Client: How does an antibody grip a strand lined with charged and polar side chains, with exposed backbone and a few hydrophobic groups on the helix beside it? That is the problem posed by this site on large ribosomal subunit protein eL20 from Candidatus Marsarchaeota.

The target sequence, possibly a single domain, is: MITQKVFKVAGVMKSSFGWQRFTKYVLAPNEKVALERIYSIIGSKHRLKRFQIKIQEIKPVENTEEIQDPIIRSFVEQKV

The starting antibody Fv is: VH: QVQLVQSGAEVKKPGASVKVSCKASGYSFTSYSIHWVRQAPGQGLEWMGEIFPLIGQTNYNEKFKSRVTMTRDTSTSTVYMELSSLRSEDTAVYYCARVWDGEGLDLWGQGTTVTVSS VL: DIQMTQSPSSLSASVGDRVTITCRASQGINNYLAWYQQKPGKAPKLLIYSASKLQTGVPSRFSGSGSGTDFTFTISSLQPEDIATYYCQQNLSATYTFGQGTKLEIK

The two are predicted to dock like this:
């Protein structure tokens, strides 16, 4: 049974004026899957290739109250 | 104990290469990028580049891009910075440092002195 | 690249003085600015991050302010152990840059 975790991923991504910082939260079973999902989300939304997305941090979120993405937060806080 | 420990001082001749190691301990090595910053004698801090250890992705300062290579070994929690075609201007202290959540370089190695002399 | 210009390049002050160092970015960097202290023969130490947030363990006499392009670092009451060179650094872009440093001496 593969348990999903919430990962916080931070870094910089290419923009029309240079680079801009991002922080995203994603559900994944491990860091490598989380990274692939982040590349997919950012690449699709911003039309960026992998070399235009520089990852600086990826770690599991242990306290669900620090999750800032309302969709992810709602999913985790769904009960029962 | 959260720390970055660097390899010892090096003396090199012009045209040679140097490879400095930076071993992380006490935290999740693959979770944070490691940056390299150098400081020539009596000068300020100069950012050289970074590596994200999970996937080995690098990002170099354009000034050094043709001469610098950063690598990592996840099995030993160690990053490496190699600078080739050394010149006397490359005489400096070389630091590795960890970025924390994009908020700054919160953990620094002790520095590695590289002296380039004829 | 985003250029960081510190002012002054050096200054001398007495114990107890209020010390102010400024840092100007060549373009807007929001609040993505850090301040470092470096004592002779030592690695730099992070003091302030996100322009104004104090790093854990840093004395409260240190503070930072500003956003956009103009930033200020302040020591409210200078102590003898504050002799150091201070650097600002932008961390918005993929290429990080430091200011040239401000050498602080005590009279």
């Amino acid at each position: 049974m593969i348990t999903q975790k919430v990962f916080k991923v931070a870094g910089v991504m290419k923009s029309s004026f240079g680079w801009q910082r991002f922080t995203k939260y994603v559900l994944a079973p491990n860091e490598k899957v989380a990274l692939e999902r982040i590349y997919s989300i950012i690449g699709s939304k911003h039309r960026l290739k992998r070399f235009q997305i520089k990852i600086q941090e990826i770690k599991p979120v242990e306290n669900t109250e620090e999750i800032q993405d309302p969709i992810i937060r709602s999913f985790v806080e769904q009960k029962v | 104990q959260v720390q970055l420990v660097q390899s010892g001082a090096e003396v090199k001749k012009p045209g040679a290469s140097v490879k400095v190691s930076c071993k992380a301990s006490g935290y999740s090595f693959t979770s944070y990028s490691i940056h390299w910053v150098r400081q020539a004698p009596g000068q300020g801090l100069e950012w050289m580049g970074e590596i994200f250890p999970l996937i080995g992705q690098t990002n170099y300062n354009e000034k050094f891009k043709s001469r610098v290579t950063m690598t990592r070994d996840t099995s030993t929690s160690t990053v490496y910075m190699e600078l080739s075609s050394l010149r006397s201007e490359d005489t400096a202290v070389y630091y590795c440092a960890r970025v924390w959540d994009g908020e700054g370089l919160d953990l620094w190695g002790q520095g590695t002195t590289v002296t380039v002399s004829s | 690249d985003i250029q960081m210009t510190q002012s002054p390049s050096s200054l001398s002050a007495s114990v107890g003085d209020r010390v102010t160092i400024t840092c100007r970015a060549s373009q807007g960097i929001n609040n993505y600015l850090a301040w470092y202290q470096q004592k002779p023969g030592k690695a730099p130490k992070l003091l302030i991050y996100s322009a104004s947030k104090l790093q854990t363990g840093v004395p409260s006499r240190f503070s930072g302010s500003g956003s956009g392009t103009d930033f200020t670092f302040t020591i409210s009451s200078l102590q003898p152990e504050d002799i150091a060179t201070y650097y600002c650094q932008q961390n918005l872009s993929a290429t990080y840059t430091f200011g040239q440093g401000t050498k602080l001496e005590i009279k």

Consultant: Polar groups need partners when they lose their water, and hydrophobic ones favor cover. Here the heavy-chain loops follow the target strand from I53 to I58 and reach helix residues E31, K32 and L35, while the light chain meets target W19 and R21. Every structure and every effect on binding is computed by a prediction model, not measured. Numbering runs sequentially along each chain, and each variant is compared with the parent, the leading design at that point.

Client: Light N91, in CDR-L3, hydrogen-bonds to target R21 through its backbone. What does N91→I do?

Consultant: It is predicted to be harmless, with no gain, so the parent stays. The bond survives, as expected of one that needs no side chain. Light L92 gains contact with target Q20, while heavy E50 and Q57 lose some hold on the strand.

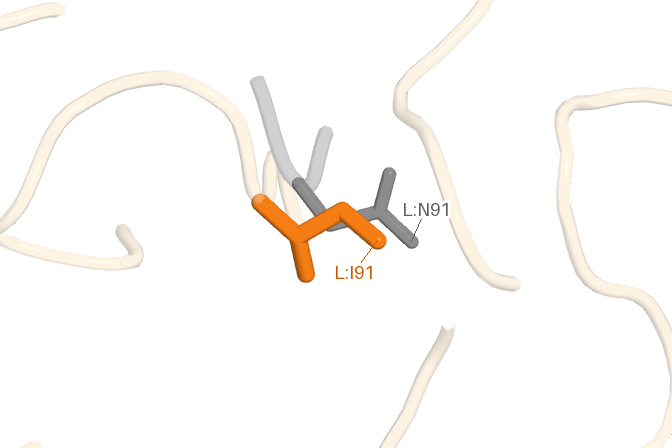
Light N91→I, with no target residue near enough to draw; close-ups show old side chains in gray, new ones in orange and target residues in blue. In every panel, a dashed line is a polar contact in that particular model; some don't hold up in repeat predictions, and the text doesn't count them.

Client: Heavy S31, in CDR-H1, pairs backbone to backbone with target I58 and also bonds to that backbone through its hydroxyl. What about S31→R?

Consultant: It scores level with the parent and is not adopted. Arginine keeps the pairing, forms a salt bridge with target E31 and lies against I58, K59 and P60. Losing the hydroxyl bond may offset those gains.

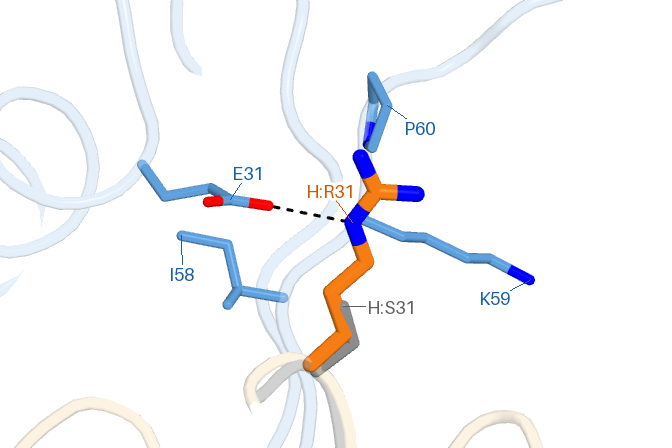
Heavy S31→R with target E31, I58, K59 and P60.

Client: Heavy S33 pairs with the backbone of target Q56, and heavy F52, in CDR-H2, covers target I55 through I58. How does S33→A + F52→Y fare?

Consultant: It comes out behind in the prediction and is dropped. The model cannot place the antibody reliably, so there are no new contacts to read. Removing one hydroxyl or adding the other might disturb the fit, but the pair doesn't say which.

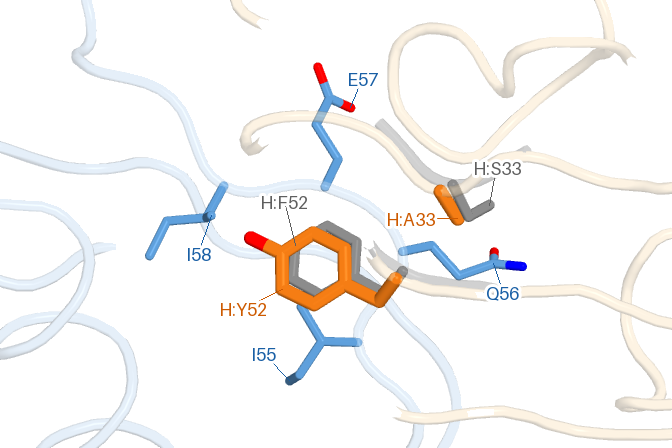
Heavy S33→A + F52→Y with target I55, Q56, E57 and I58.

Client: Heavy T58 only grazes target K54. And T58→I?

Consultant: The prediction is essentially unchanged, as is the parent. Isoleucine is just as peripheral, probably too far out for its hydrophobicity to count. Neighboring heavy Q57 trades its bond to the target I53 backbone for contact with I55.

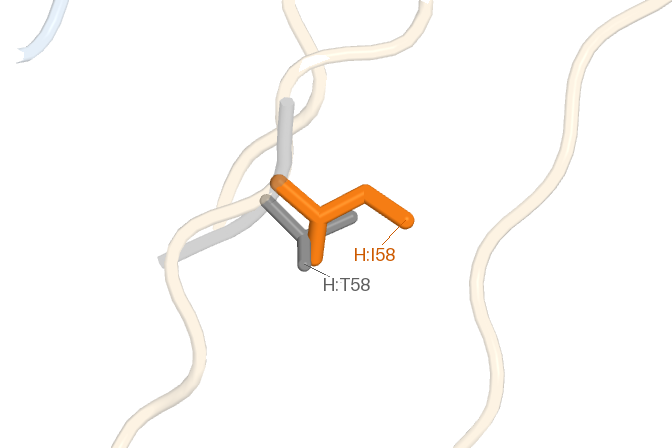
Heavy T58→I, with no target residue within drawing range.

Client: Heavy W100, in CDR-H3, brushes target E57 and K59. What happens with W100→E?

Consultant: The variant scores alongside the parent, which stays. Glutamate brushes the same residues, suggesting that the large ring contributes little to the interface.

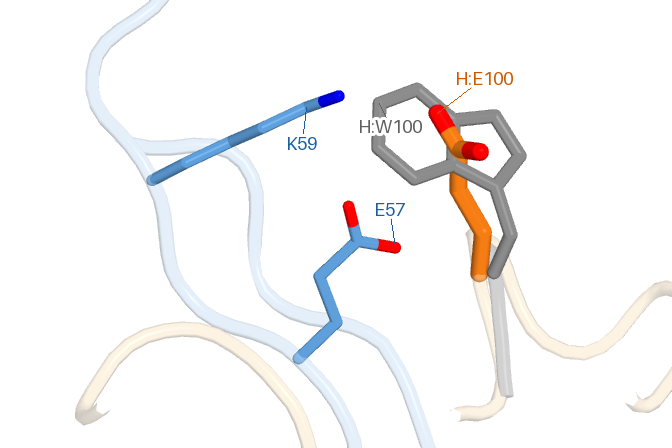
Heavy W100→E with target E57 and K59.

Client: Back at heavy S31, with its bonds to the target I58 backbone, what about S31→K?

Consultant: That is predicted to be harmful and is set aside. No dependable binding arrangement emerges. Since arginine is tolerated here, lysine may compensate less well for the lost hydroxyl despite having the same charge.

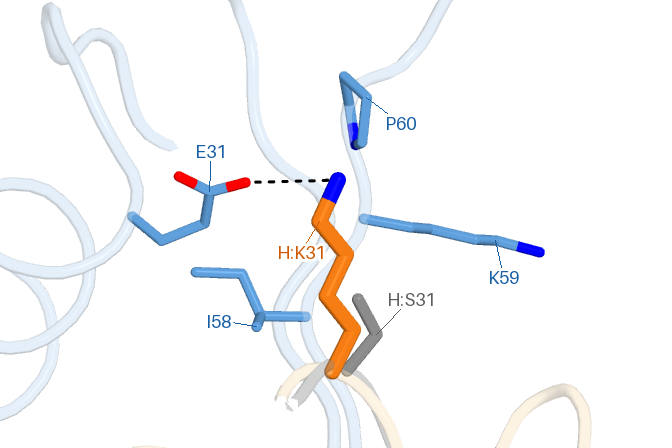
Heavy S31→K with target E31, I58, K59 and P60.

Client: Light L92 sits in loose contact with target V12, W19 and R21. How does L92→A do?

Consultant: It comes out ahead in the prediction and becomes the parent. Alanine stays loosely near those residues and Q20, while heavy Q57 loses contact with target K54. The contacts don't explain the gain, though shedding poorly buried bulk might let the loop settle.

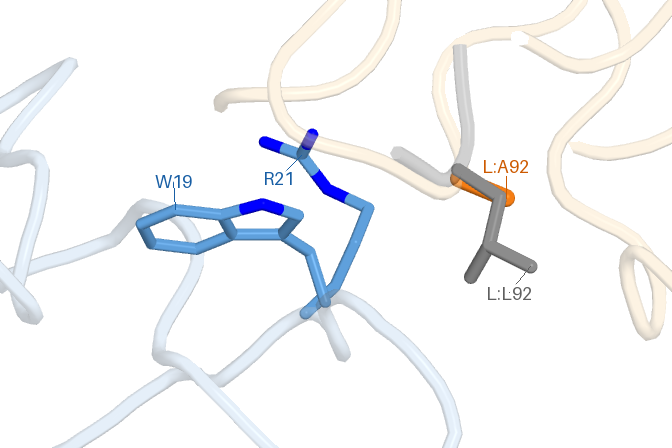
Light L92→A with target W19 and R21.

Client: Heavy T30 skims target E31, and heavy F52 covers the strand. What comes of T30→K + F52→R?

Consultant: The pair scores far below the parent and is discarded. The model finds no convincing placement. Putting a charge where the ring meets target I55 and I58 is a plausible cause, but the substitutions are not separated.

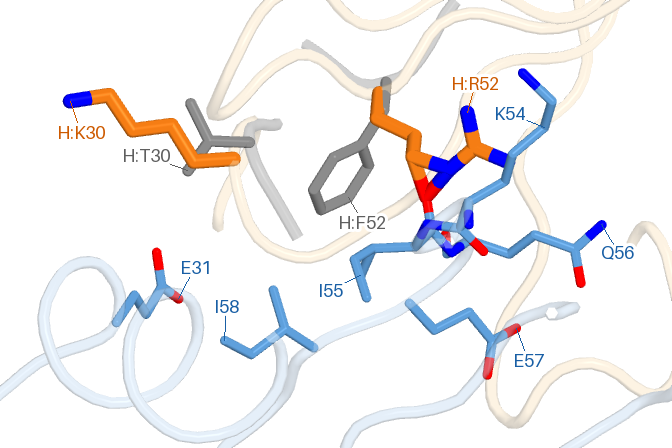
Heavy T30→K + F52→R with target E31 and K54 through I58.

Client: Heavy S31 bonds to the target I58 backbone, and heavy Y32 rests against target E57 and K59. What about S31→R + Y32→H?

Consultant: Together they are predicted to be helpful, and both enter the parent. Heavy R31 keeps the backbone pairing, bridges to target E31 and touches I58 and P60, while heavy H32 hydrogen-bonds to target E57. Heavy L54 and I55 gain contact with target L35 and Y39 respectively, and heavy D101 loses its salt bridge to target K8. Arginine alone made no difference earlier, so histidine's new bond may matter, but Y32→H is never seen by itself.

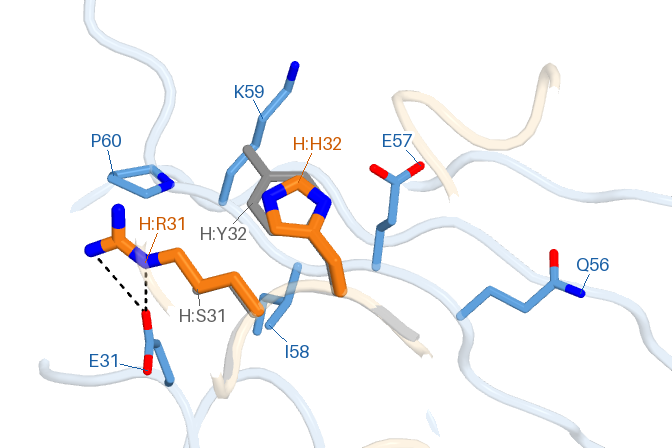
Heavy S31→R + Y32→H with target E31 and Q56 through P60.

Client: Heavy I55 now nestles against L35 and Y39 on the target helix. What does I55→Y do?

Consultant: It comes out behind in the prediction, so isoleucine stays. Tyrosine keeps those contacts, reaches target K32 and hydrogen-bonds to E36, and heavy D101 regains target K8. The added contacts don't account for the decline; perhaps a compact aliphatic group fits this patch more comfortably.

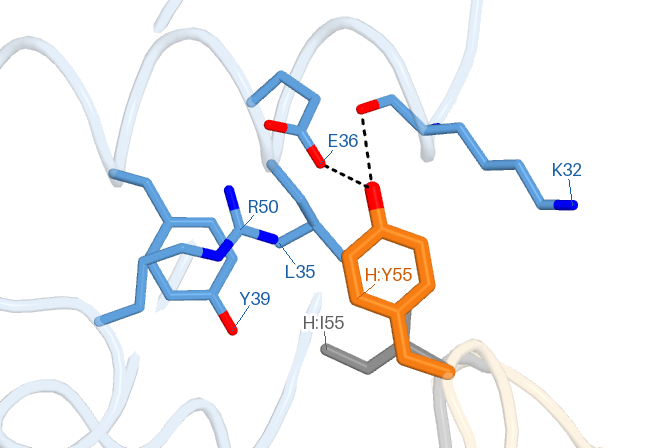
Heavy I55→Y with target K32, L35, E36, Y39 and R50.

Client: Heavy D101 bonds to target E57 through its backbone, while its carboxylate lies near that same acid and bridges to target K59. And D101→G?

Consultant: It is predicted to be harmless but no improvement, and is not kept. The backbone bond remains. An attraction and a repulsion disappear together and may roughly cancel.

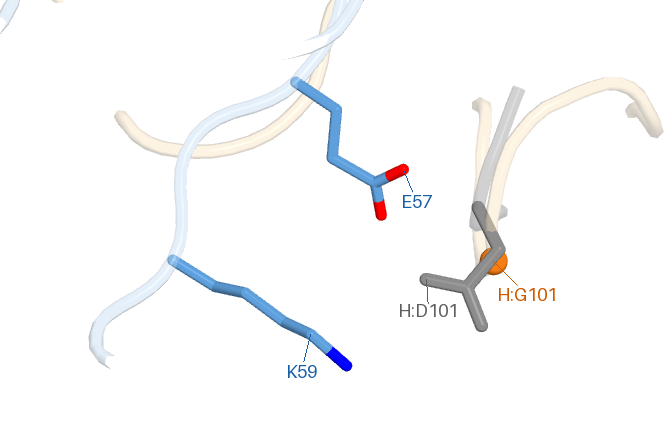
Heavy D101→G with target E57 and K59.

Client: Heavy R31 bridges to target E31 and lies along I58 and P60. How does R31→K compare?

Consultant: Lysine scores below arginine, which remains. It preserves the salt bridge and backbone pairing and touches target E31 and I58, but no longer P60. Both lysine variants suggest that charge is not enough, and that arginine's reach and flat guanidinium group suit this surface.

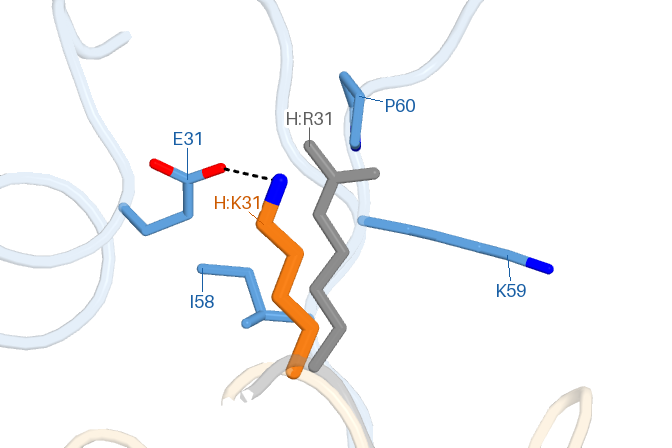
Heavy R31→K with target E31, I58, K59 and P60.

Client: Light Y96 hydrogen-bonds to target Q56. What about Y96→F?

Consultant: The two score about equally, and the parent keeps tyrosine. Phenylalanine loses the bond and only skirts Q56, while heavy Q57 regains contact with target K54. The hydroxyl appears dispensable.

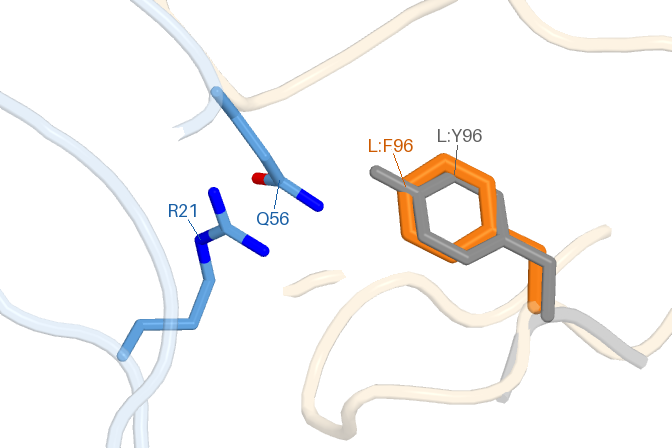
Light Y96→F with target R21 and Q56.

Client: Heavy F52 spans target I55 through I58, and heavy V99 leans on target E57. How does F52→R + V99→S fare?

Consultant: It is predicted to be very harmful and is dropped. The model cannot settle on a complex. Both steep declines so far share F52→R, which casts suspicion on it, although each includes another substitution.

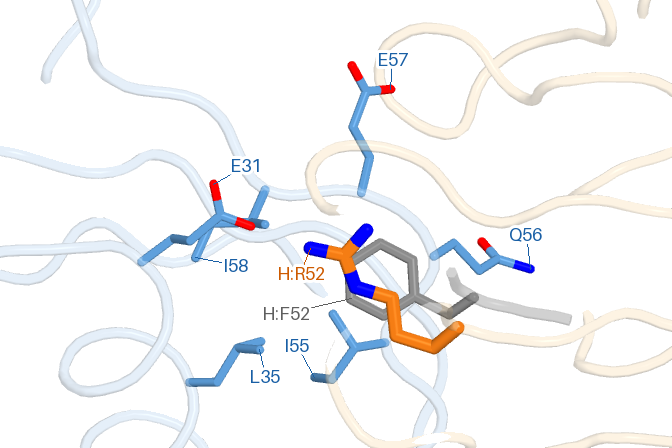
Heavy F52→R with target E31, L35 and I55 through I58.

Client: Heavy E103, in CDR-H3, has no lasting contact with the target. What does E103→R do?

Consultant: It scores above the parent and replaces it. Arginine has no lasting contact either. Heavy D101 no longer crowds the like charge of target E57, and heavy G102 loses a backbone bond to target R21. An indirect shift of the loop could be responsible, but the contacts leave the cause uncertain.

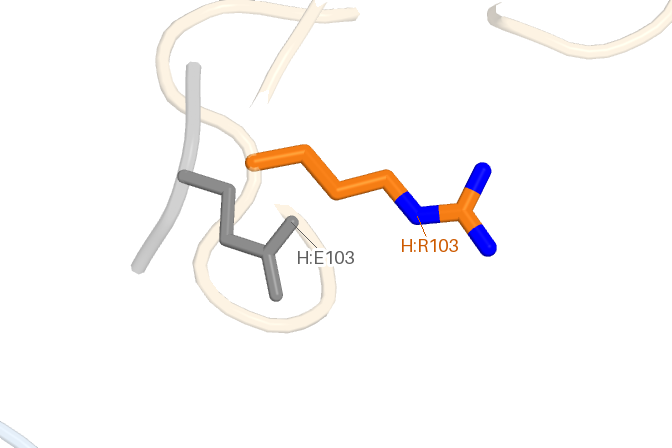
Heavy E103→R, with no target residue close enough to show.

Client: Light N91 still bonds to target R21 through its backbone. What about N91→E?

Consultant: It comes out even in the prediction and is not taken up. The bond persists, and no salt bridge to R21 appears. As with isoleucine, the side chain seems to matter little.

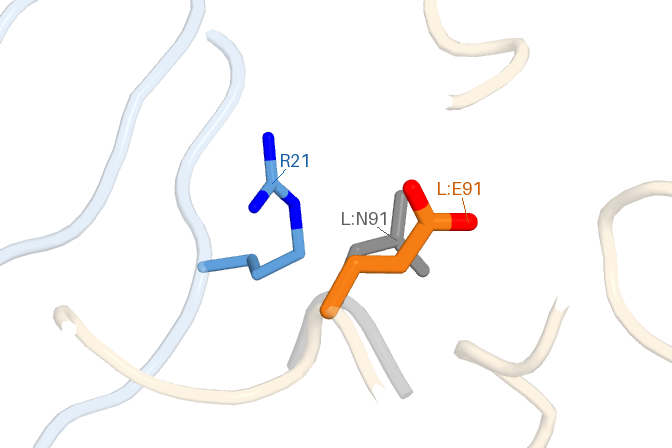
Light N91→E with target R21.

Client: Heavy F52 now touches target L35 as well as I55 through I58. And F52→D?

Consultant: It comes out far behind in the prediction, with no trustworthy placement, so phenylalanine stays. This substitution stands alone, tying the loss to position 52. Aspartate probably leaves hydrophobic surface uncovered and brings an acid near target E57. Every variant that replaces this phenylalanine does worse, consistent with a need for a nonpolar ring.

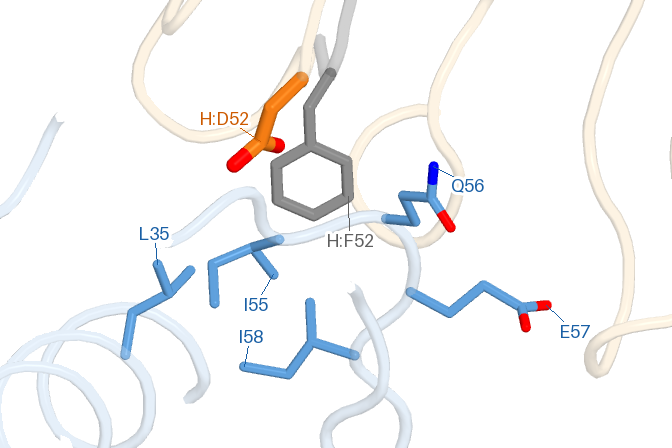
Heavy F52→D with target L35 and I55 through I58.

Client: Which design leads overall?

Consultant: The one carrying light L92→A and heavy S31→R + Y32→H + E103→R. It scores far above the start, with moderate confidence in the modelled interface. Whether it really binds is unknown.

Its sequence is: VH: QVQLVQSGAEVKKPGASVKVSCKASGYSFTRHSIHWVRQAPGQGLEWMGEIFPLIGQTNYNEKFKSRVTMTRDTSTSTVYMELSSLRSEDTAVYYCARVWDGRGLDLWGQGTTVTVSS VL: DIQMTQSPSSLSASVGDRVTITCRASQGINNYLAWYQQKPGKAPKLLIYSASKLQTGVPSRFSGSGSGTDFTFTISSLQPEDIATYYCQQNASATYTFGQGTKLEIK

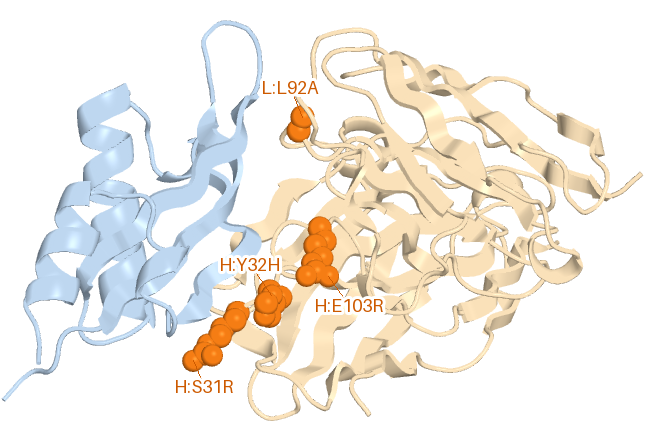
The whole final complex, with the target in pale blue, the antibody in pale orange and side chains that differ from the start as orange spheres.

Client: So what does this target want from a binder?

Consultant: The predictions favor a hydrophobic center framed by backbone hydrogen bonds. Phenylalanine at heavy 52 covers target L35 and I55 through I58, with aliphatic heavy L54 and I55 against the helix. Heavy 31 and 33 pair with the backbone of target I58 and Q56, and heavy Q57 bonds to that of I53 and I55. Arginine at heavy 31 together with histidine at 32 suits target E31 and E57. At the margins, the predictions favor a small residue at light 92 and arginine over glutamate at heavy 103, for less clear reasons, and they tolerate the changes tried at heavy 58, 100 and 101 and light 91 and 96. They disfavor charge at heavy 52, lysine at heavy 31, tyrosine at heavy 55 and the heavy S33→A + F52→Y pair, even where a substitution adds contacts.